The target is jacalin-related lectin 9-like from Caryophyllales, possibly a single domain of it. The site is a stretch of strands and neighbouring loops, where exposed hydrophobic side chains lie among polar and acidic ones.

Target sequence: MLKVGPFPSPNRVYSTNNKEGMEIVVWDEKKEKGKLAQMFISYDSQCINSLAFQYIEGDQFTLSPIFGSQNLDAPNFETVTFMDGSDNEYYITRVSGSHGIIDNQKARGLKTLTIETNEKTYGPFGYPYSDTNFNISLGFGDQFGGFHGTASSDIIKSIGVGR

Starting binder, a nanobody (VHH): QVQLVESGGGLVQAGGSLRLSCAASGFTGLVITMAWYRQAPGKEREWVAAIFVLTNTTRYADSVKGRFTISRDNAKNTVYLQMNSLKPEDTAVYYCNVQSFGGLRQGSDYWGQGTQVTVSA

Here is the predicted structure of the unmutated complex.
């Protein structure tokens, strides 16, 4: 399995000497947890606050932890459903967005997120005025192997994908 | 306190119909999935049907497609399983299951106590 990211790079995120009281959590949601059924995204006008996932493994549904802020009812909340009963197979073809300084957090993190599939584009979520500064193309077919990244108790700090 | 209460089970002849209900109460978080599972004597519990609450999307196990219908009453947090064209192979204890984000950092998985369905030849 080949991983791409996370963005921003690990050397910008692995400062375990982050500002006082902020703990950085590393997370990795690999494809062997089953097929990704849904993705849950909370965000405000400045950044992506939390991510959570639901998988189908065999005949069982499984929820991931909530990464980032534990309030999925932040100002904005979106559900991306990859298994909505269509005969067409939904799969992720591109993950893109921006990272940088988040003014209301005084910290670096994930500012915008866009998810493209073979059917439609979801987002951009988060800060609407940032230029895209990372772009992970997965190409044709279901090449998606899961999400990975880092988070604090308030925000998503980085995101990447496995192939 | 989360509680799931199933009802509607019973004895029915092959070809008949039953409607199961599951009343869900006490949730403090975001309900994600409501589902039905079943367990026949001597067998492992198996999934039957599910509804993704936020999108109102349904899925079914192959063995019940076309015969069973899952639905919910959004106002009452009640999920139903309409079972038509019942076969002896459908005999099992049927369990209601709910998944929610309702606490710490981890999603929660809740189960009812089950209702018996018996389909006679």
């Amino acid at each position: 399995m080949l991983k791409v990211g996370p963005f921003p790079s690990p050397n910008r995120v692995y400062s375990t000497n982050n500002k006082e009281g902020m703990e950085i959590v590393v997370w990795d949601e690999k494809k062997e947890k089953g097929k990704l059924a849904q993705m849950f995204i909370s965000y405000d006008s400045q950044c992506i606050n939390s991510l959570a996932f639901q998988y189908i493994e065999g005949d069982q549904f499984t929820l991931s932890p909530i990464f980032g802020s534990q309030n999925l009812d932040a100002p904005n909340f979106e559900t991306v459903t990859f298994m909505d009963g269509s005969d067409n197979e939904y799969y992720i073809t591109r993950v893109s967005g921006s990272h940088g300084i988040i003014d209301n957090q005084k910290a670096r993190g994930l500012k915008t997120l866009t998810i493209e599939t073979n059917e439609k584009t979801y987002g951009p979520f988060g800060y609407p005025y940032s230029d895209t500064n990372f772009n992970i193309s997965l190409g044709f077919g279901d090449q998606f192997g899961g999400f990975h990244g880092t988070a604090s108790s308030d925000i998503i700090k980085s995101i990447g994908v496995g192939r | 306190q989360v509680q799931l209460v199933e009802s509607g089970g019973g004895l029915v002849q092959a070809g008949g119909s039953l409607r199961l209900s599951c009343a869900a109460s006490g949730f403090t978080g975001l309900v994600i999935t409501m589902a039905w599972y079943r367990q026949a004597p001597g067998k492992e519990r198996e999934w039957v049907a599910a509804i993704f609450v936020l999108t109102n999307t349904t899925r079914y196990a192959d063995s019940v497609k076309g015969r069973f219908t899952i639905s919910r009453d959004n106002a009452k947090n009640t999920v139903y399983l309409q079972m038509n064209s019942l076969k002896p192979e459908d005999t099992a204890v049927y369990y209601c299951n709910v998944q929610s984000f309702g606490g710490l950092r981890q999603g929660s998985d809740y189960w009812g106590q089950g209702t018996q369905v018996t389909v006679s030849a």

Numbering runs sequentially along each chain, not by an antibody scheme. All structures and binding effects here are computed, and only experiments could confirm them.

Initially, the binder's CDR1 and CDR3 loops gather around target Phe40 and Leu63, while CDR2 and nearby framework residues help cover target Phe61. Each variant is made from the working design, the best so far, and compared with it.

## Methionine in CDR1

What does p.Ile32Met do? It makes a poorer predicted binder and is dropped. Both side chains touch target Phe40 and Leu63, though binder Leu30 moves from target Phe77 to Leu72. Flexible methionine may fit less well than a branched residue, but the contacts give no clear cause.

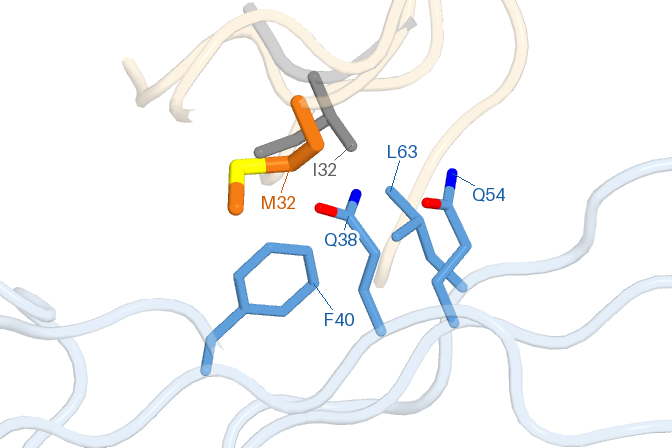
The p.Ile32Met replacement, old side chain gray and new orange, with target Phe40 and Leu63 in blue. Throughout, dashed lines are the polar contacts of just the one model drawn; a bond that most other predictions lack is treated as absent in the text.

## Alanine and valine

How does p.Phe52Ala/p.Ser100Val fare? It comes out far behind in the prediction, with no reliable placement on the target. Binder Phe52 lies against target Gln38, Phe61 and Thr81, whereas binder Ser100 only grazes target Leu63. Losing the ring is the likelier cause, though neither replacement is isolated.

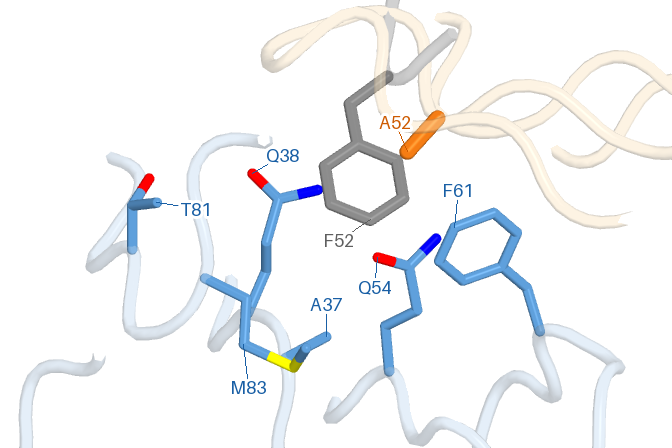
The p.Phe52Ala replacement near target Gln38, Phe61 and Thr81.

## Smaller residues across the loops

What follows from p.Thr33Gly/p.Phe52Gly/p.Phe101Asn? The variant is much less likely to bind, by the model, and no convincing complex forms. It removes binder Thr33's hydrogen-bonding partner for target Gln54, its hydroxyl, along with both aromatic rings. Binder Phe101 normally fills a hydrophobic patch of target Phe40, Ala52, Leu63, Ile66 and Leu72, which polar asparagine probably suits poorly. Any of these losses could contribute.

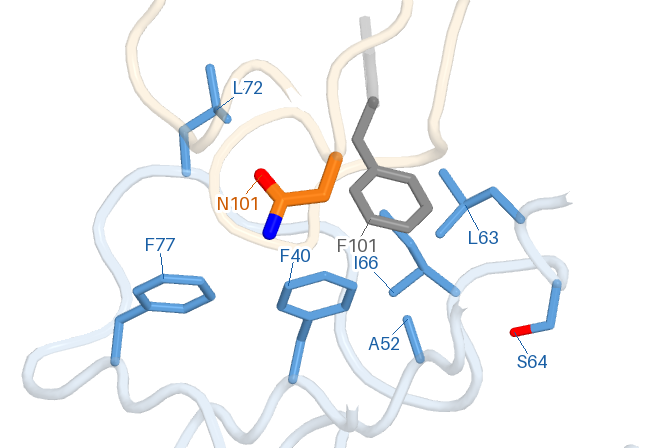
The p.Phe101Asn replacement among target Phe40, Leu63, Ile66 and Leu72.

## Larger rings

And p.Thr33Ser/p.Phe52Trp/p.Ser100Tyr? This is a far poorer predicted binder, whose position on the target is uncertain. Serine retains a hydroxyl that could reach target Gln54, but tryptophan may crowd target Gln38 and Phe61, and tyrosine adds bulk near target Leu63. Their effects cannot be separated.

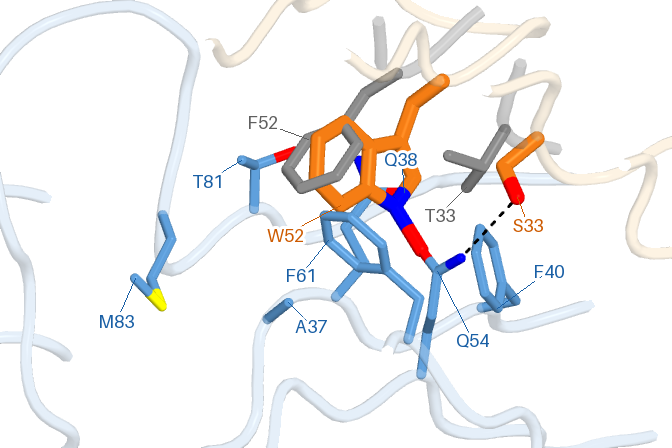
The p.Thr33Ser/p.Phe52Trp replacements near target Gln38, Gln54 and Phe61.

## Around the rim

Does p.Thr57Ser/p.Ser100Leu/p.Leu104Tyr matter? It comes out about level and is not kept. Binder position 57 loses contact with target Asp84, while positions 100 and 104 still only brush the target. Target Asp87 gains a salt bridge with binder Lys65 but also nears the like-charged binder Asp62, so small effects may cancel.

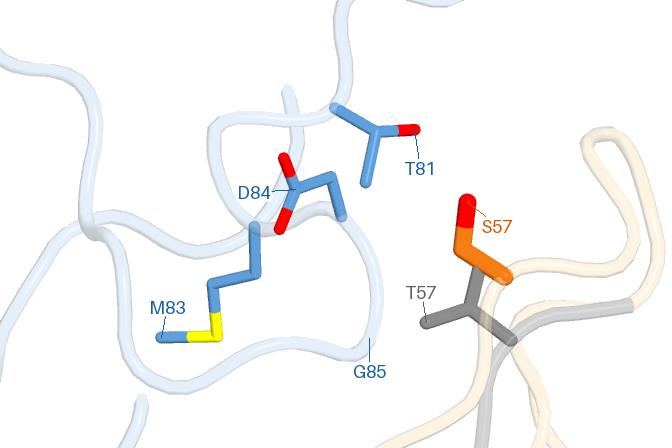
The p.Thr57Ser replacement beside target Thr81, Met83 and Asp84.

## Reshaping CDR3

What happens with p.Phe101Val/p.Leu104Glu/p.Arg105Pro? The variant falls behind in the prediction. Binder Val101 reaches target Leu63 and Leu72 but misses Phe40, Ala52 and Ile66. Binder Pro105, which has no backbone NH, loses arginine's backbone hydrogen bond with target Ile66, and binder Glu104 finds no lasting partner. Both the reduced packing and the lost bond plausibly count.

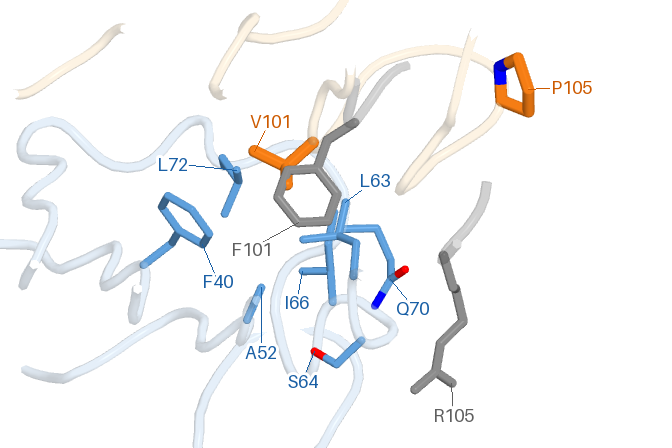
The p.Phe101Val/p.Arg105Pro replacements with target Phe40, Leu63, Ile66 and Leu72.

## Threonine at position 50

How does p.Ala50Thr compare? Predicted binding is essentially unchanged, so the starting sequence remains the working design. Either residue touches target Phe61. Binder Tyr37 gains a hydrogen bond to the backbone of target Asp59 while binder Trp47 leaves target Phe61, perhaps an even trade.

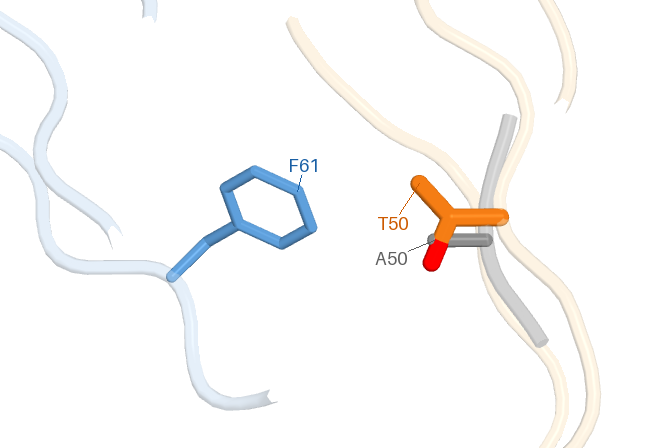
The p.Ala50Thr replacement beside target Phe61.

## CDR2 and CDR3 together

What comes of p.Leu54Gln/p.Arg105Leu/p.Gly107Ala? It is a better predicted binder and becomes the working design. Binder position 54 leaves target Phe40 and Phe77 for Thr79, and neighbouring binder Thr55 gains a hydrogen bond to target Thr81. Binder position 105 trades its backbone bond with target Ile66 for packing against Gln70, while binder Ala107 settles on target Leu63, which glycine hardly reaches. A polar residue near threonines and a methyl group against leucine both seem well matched, but no single replacement can take the credit.

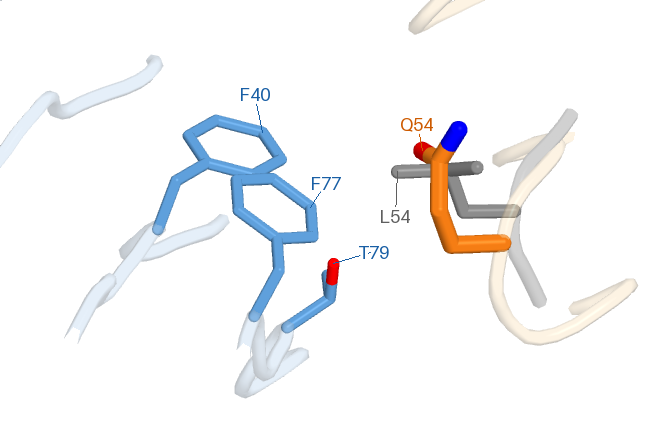
The p.Leu54Gln replacement with target Phe40, Phe77 and Thr79.

## Glycine at position 104

What is the effect of p.Leu104Gly? The prediction hardly moves, and leucine stays. Binder Leu104 only skims target Gln70 and glycine makes no steady contact, suggesting that this side chain contributes little.

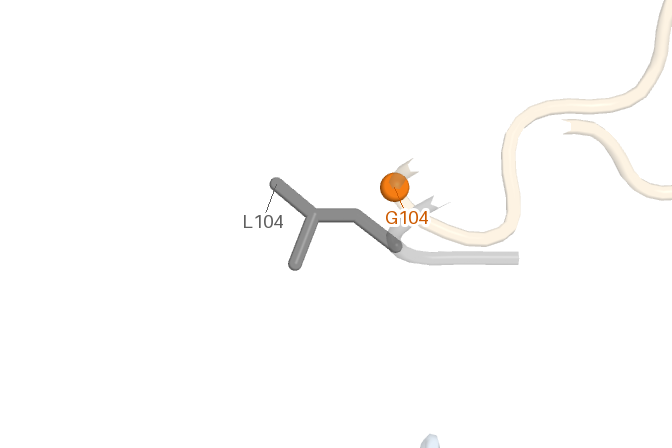
The p.Leu104Gly replacement, with no target residue close enough to draw.

## A hydroxyl at position 101

How does p.Phe101Tyr fare? It comes out ahead in the prediction and is carried forward. The ring keeps its contacts with target Phe40, Ala52, Leu63 and Ile66, and tyrosine adds a hydrogen bond to the backbone of target Ser64. Adding that bond without giving up packing probably explains the gain here.

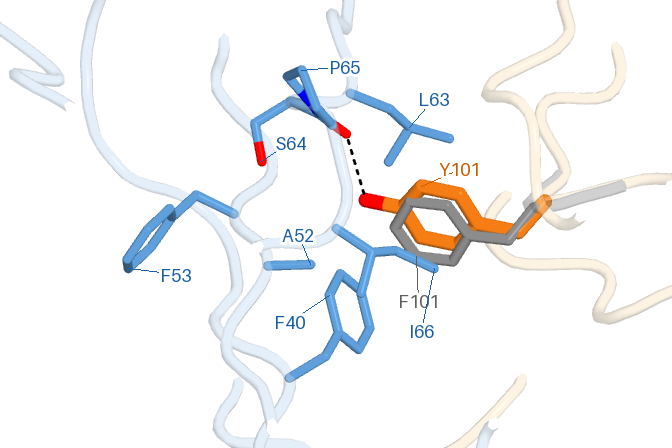
The p.Phe101Tyr replacement among target Phe40, Leu63, Ser64 and Ile66.

## Asparagine at position 100

Does p.Ser100Asn make a difference? The variant is about as likely to bind, by the model, and is not adopted. Both serine and asparagine merely graze target Leu63, so the amide appears to offer nothing new.

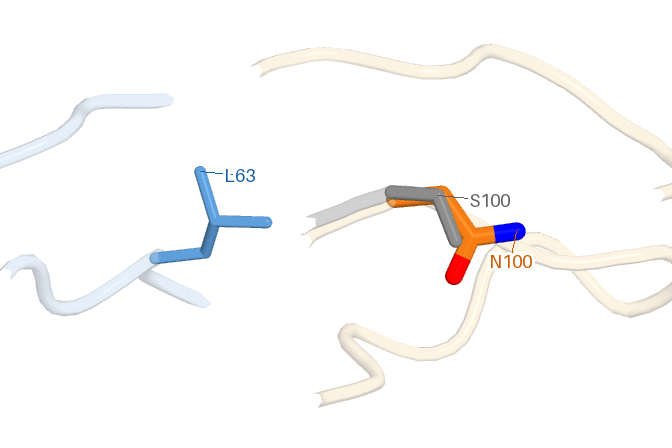
The p.Ser100Asn replacement near target Leu63.

## Glutamine in CDR1

What about p.Leu30Gln? It is a poorer predicted binder, so leucine remains. Binder Leu30 rests against target Phe77, whereas glutamine scarcely reaches target Phe77 or Leu72. This hydrophobic edge seems to prefer a nonpolar partner.

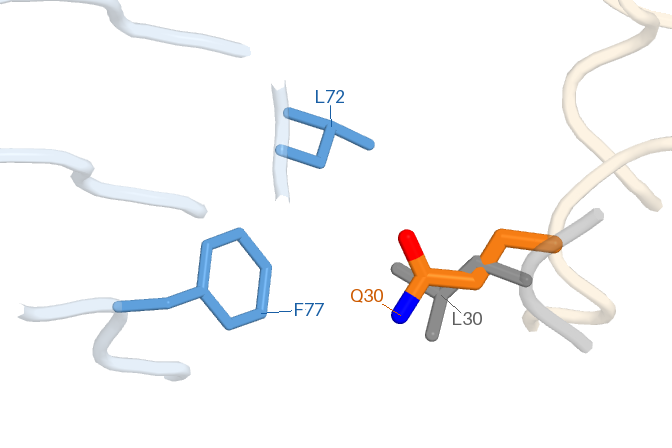
The p.Leu30Gln replacement beside target Leu72 and Phe77.

## Positions 52 and 107

Where does p.Phe52Gln/p.Ala107Ile land? Far behind the working design in the prediction. Binder Gln52 still touches target Gln38 and Phe61 and hydrogen-bonds to target Gln54, but loses the ring's contacts with target Thr81 and Met83. Binder Ile107 extends beyond target Leu63 to Pro65 and Ile66. The binder shifts, its Ile32 leaving target Leu63 and its Trp47 leaving target Phe61. The new contacts apparently cannot offset this disturbance, which either replacement could cause.

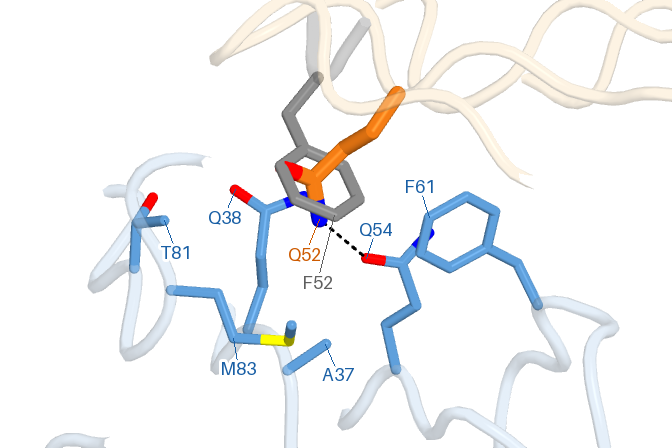
The p.Phe52Gln replacement with target Gln38, Gln54, Phe61, Thr81 and Met83.

## Neighbours in CDR2

What does p.Thr58Arg/p.Arg59Tyr change? Predicted binding stays about the same, and neither replacement is kept. Binder position 58 loses its backbone hydrogen bond with target Gly85, while position 59 keeps target Met83 and swaps Ile56 for Gly85. Several contacts elsewhere also go, including binder Thr55's bond to target Thr81, so the contacts do not readily explain the tie.

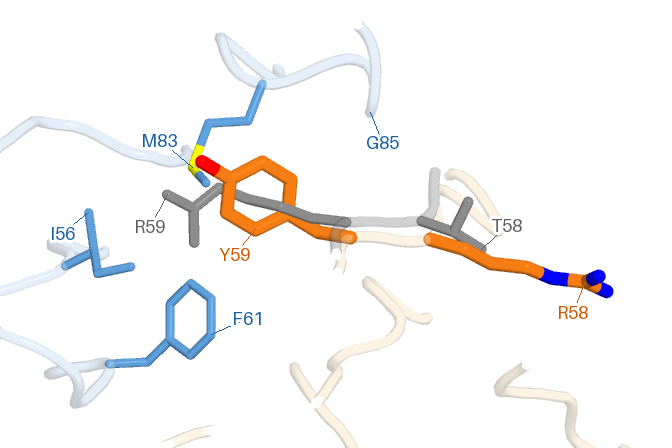
The p.Thr58Arg/p.Arg59Tyr replacements near target Ile56, Met83 and Gly85.

## Serine and histidine

How does p.Thr57Ser/p.Tyr101His compare? By the model it is far less likely to bind, with no dependable arrangement on the target. Binder Thr57 normally touches target Thr81 and Asp84, and binder Tyr101 covers the patch around target Phe40. Because serine at 57 is tolerated in an earlier combination, suspicion falls on the smaller, more polar histidine ring, without proof.

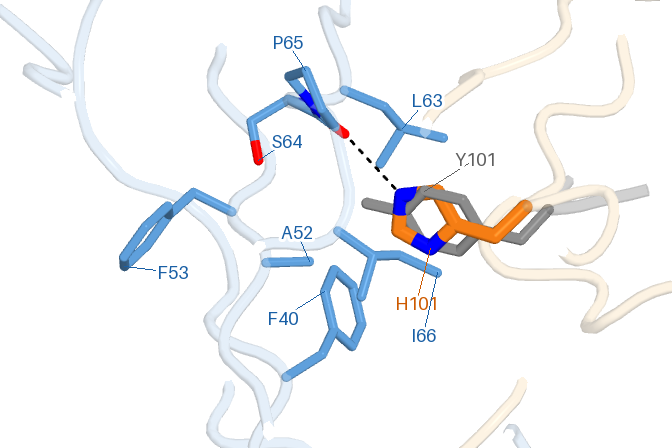
The p.Tyr101His replacement among target Phe40, Leu63, Ser64 and Ile66.

## Valine and leucine

What results from p.Ile32Val/p.Gln99Leu? The variant is more likely to bind, by the model, and becomes the working design. Binder Val32 keeps isoleucine's contacts with target Phe40 and Leu63. Binder Leu99 gives up glutamine's hydrogen bonds to target Gln54 and the Phe61 backbone, yet still lies against target Phe61 and Leu63. Burying an amide means stripping away its water, so leucine may suit this spot better, though valine could also be responsible.

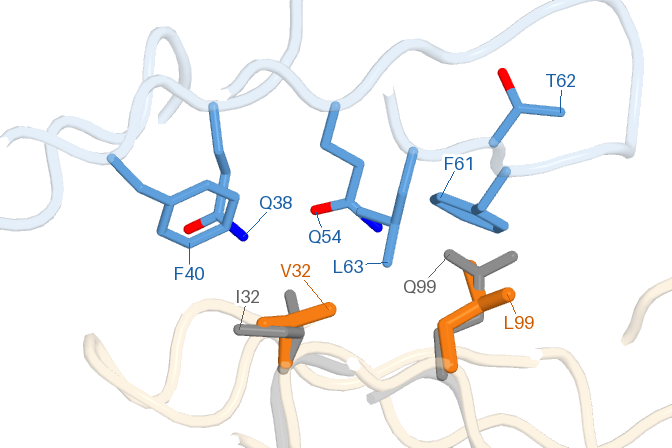
The p.Ile32Val/p.Gln99Leu replacements with target Phe40, Gln54, Phe61 and Leu63.

## Phenylalanine at position 101

What does p.Tyr101Phe do in this setting? It comes out roughly even in the prediction, and tyrosine stays. The bond to target Ser64 disappears, but the ring keeps its packing and picks up target Leu72 as binder Leu105 lets go of it. The hydroxyl's value seems to depend on the surrounding sequence.

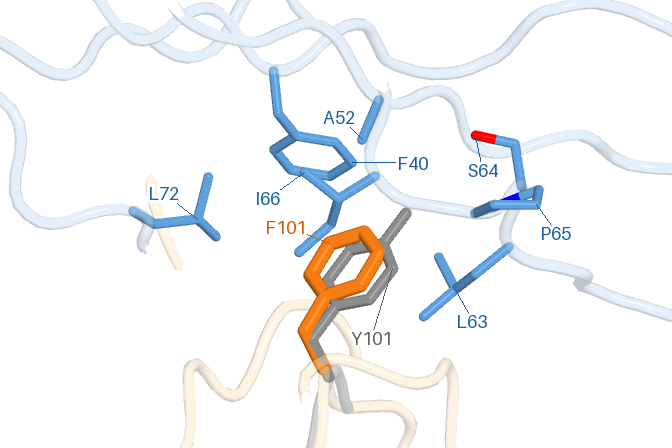
The p.Tyr101Phe replacement near target Phe40, Ser64, Ile66 and Leu72.

## Isoleucines with phenylalanine

And p.Val32Ile/p.Thr57Ile/p.Tyr101Phe? This is a poorer predicted binder and is set aside. Each replaced residue keeps its packing partners, but hydrogen bonds from binder position 101 to target Ser64 and from binder Thr55 to target Thr81 are lost. Since p.Tyr101Phe alone is neutral, extra bulk at binder position 32 or a nonpolar Ile57 beside target Asp84 may be the cost.

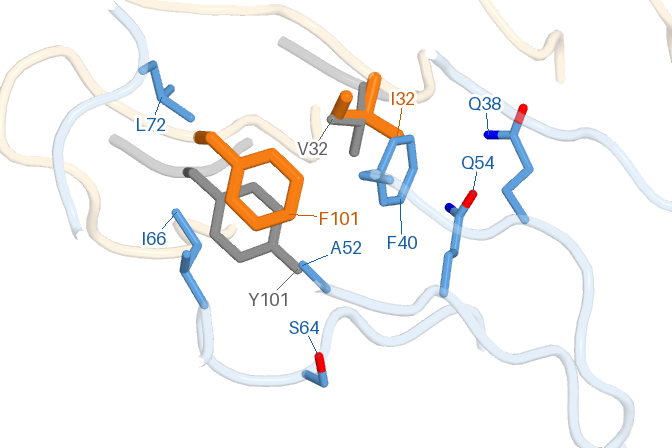
The p.Val32Ile/p.Tyr101Phe replacements with target Phe40, Ala52, Ser64 and Ile66.

## What the predictions favor

The best design overall carries p.Ile32Val/p.Leu54Gln/p.Gln99Leu/p.Phe101Tyr/p.Arg105Leu/p.Gly107Ala. It is a far better predicted binder than the start, with a confidently modelled interface.

Final sequence: QVQLVESGGGLVQAGGSLRLSCAASGFTGLVVTMAWYRQAPGKEREWVAAIFVQTNTTRYADSVKGRFTISRDNAKNTVYLQMNSLKPEDTAVYYCNVLSYGGLLQASDYWGQGTQVTVSA

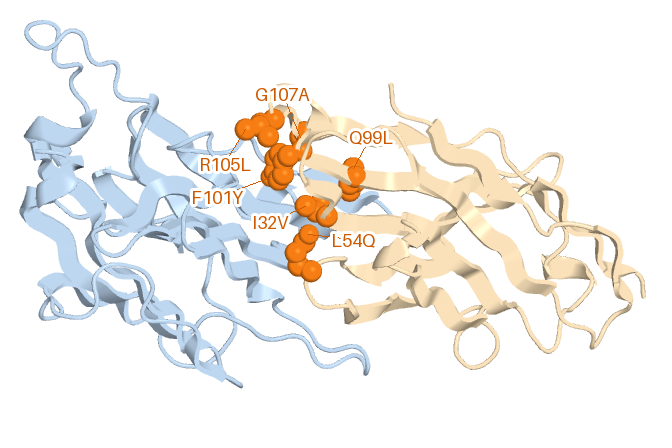
The final complex, with the target pale blue, the binder pale orange and side chains that differ from the start as orange spheres.

The predictions favor aromatic anchors on the binder: phenylalanine at 52, against target Gln38, Phe61, Thr81 and Met83, and tyrosine or phenylalanine at 101, on target Phe40, Ala52, Leu63 and Ile66. Around them, they favor nonpolar binder residues, with Leu30 on target Phe77, Val32, Leu99 and Ala107 around target Leu63, and Leu105 by target Ile66 and Leu72. Of these supporting residues, only Leu30 is tested alone.

Polar binder residues complete the modelled interface. Thr33 bonds to target Gln54, binder Gln54, Thr55 and Thr57 lie along target Thr79 to Asp84, and binder Arg59 and Lys65 form salt bridges with target Glu89 and Asp87, respectively. Binder positions 100 and 104 seem to contribute little.

The predictions disfavor glutamine at binder position 30 and methionine at 32. Above all, they argue against replacing Phe52 or putting a smaller residue than phenylalanine at 101: every such variant falls behind, although each also carries other replacements.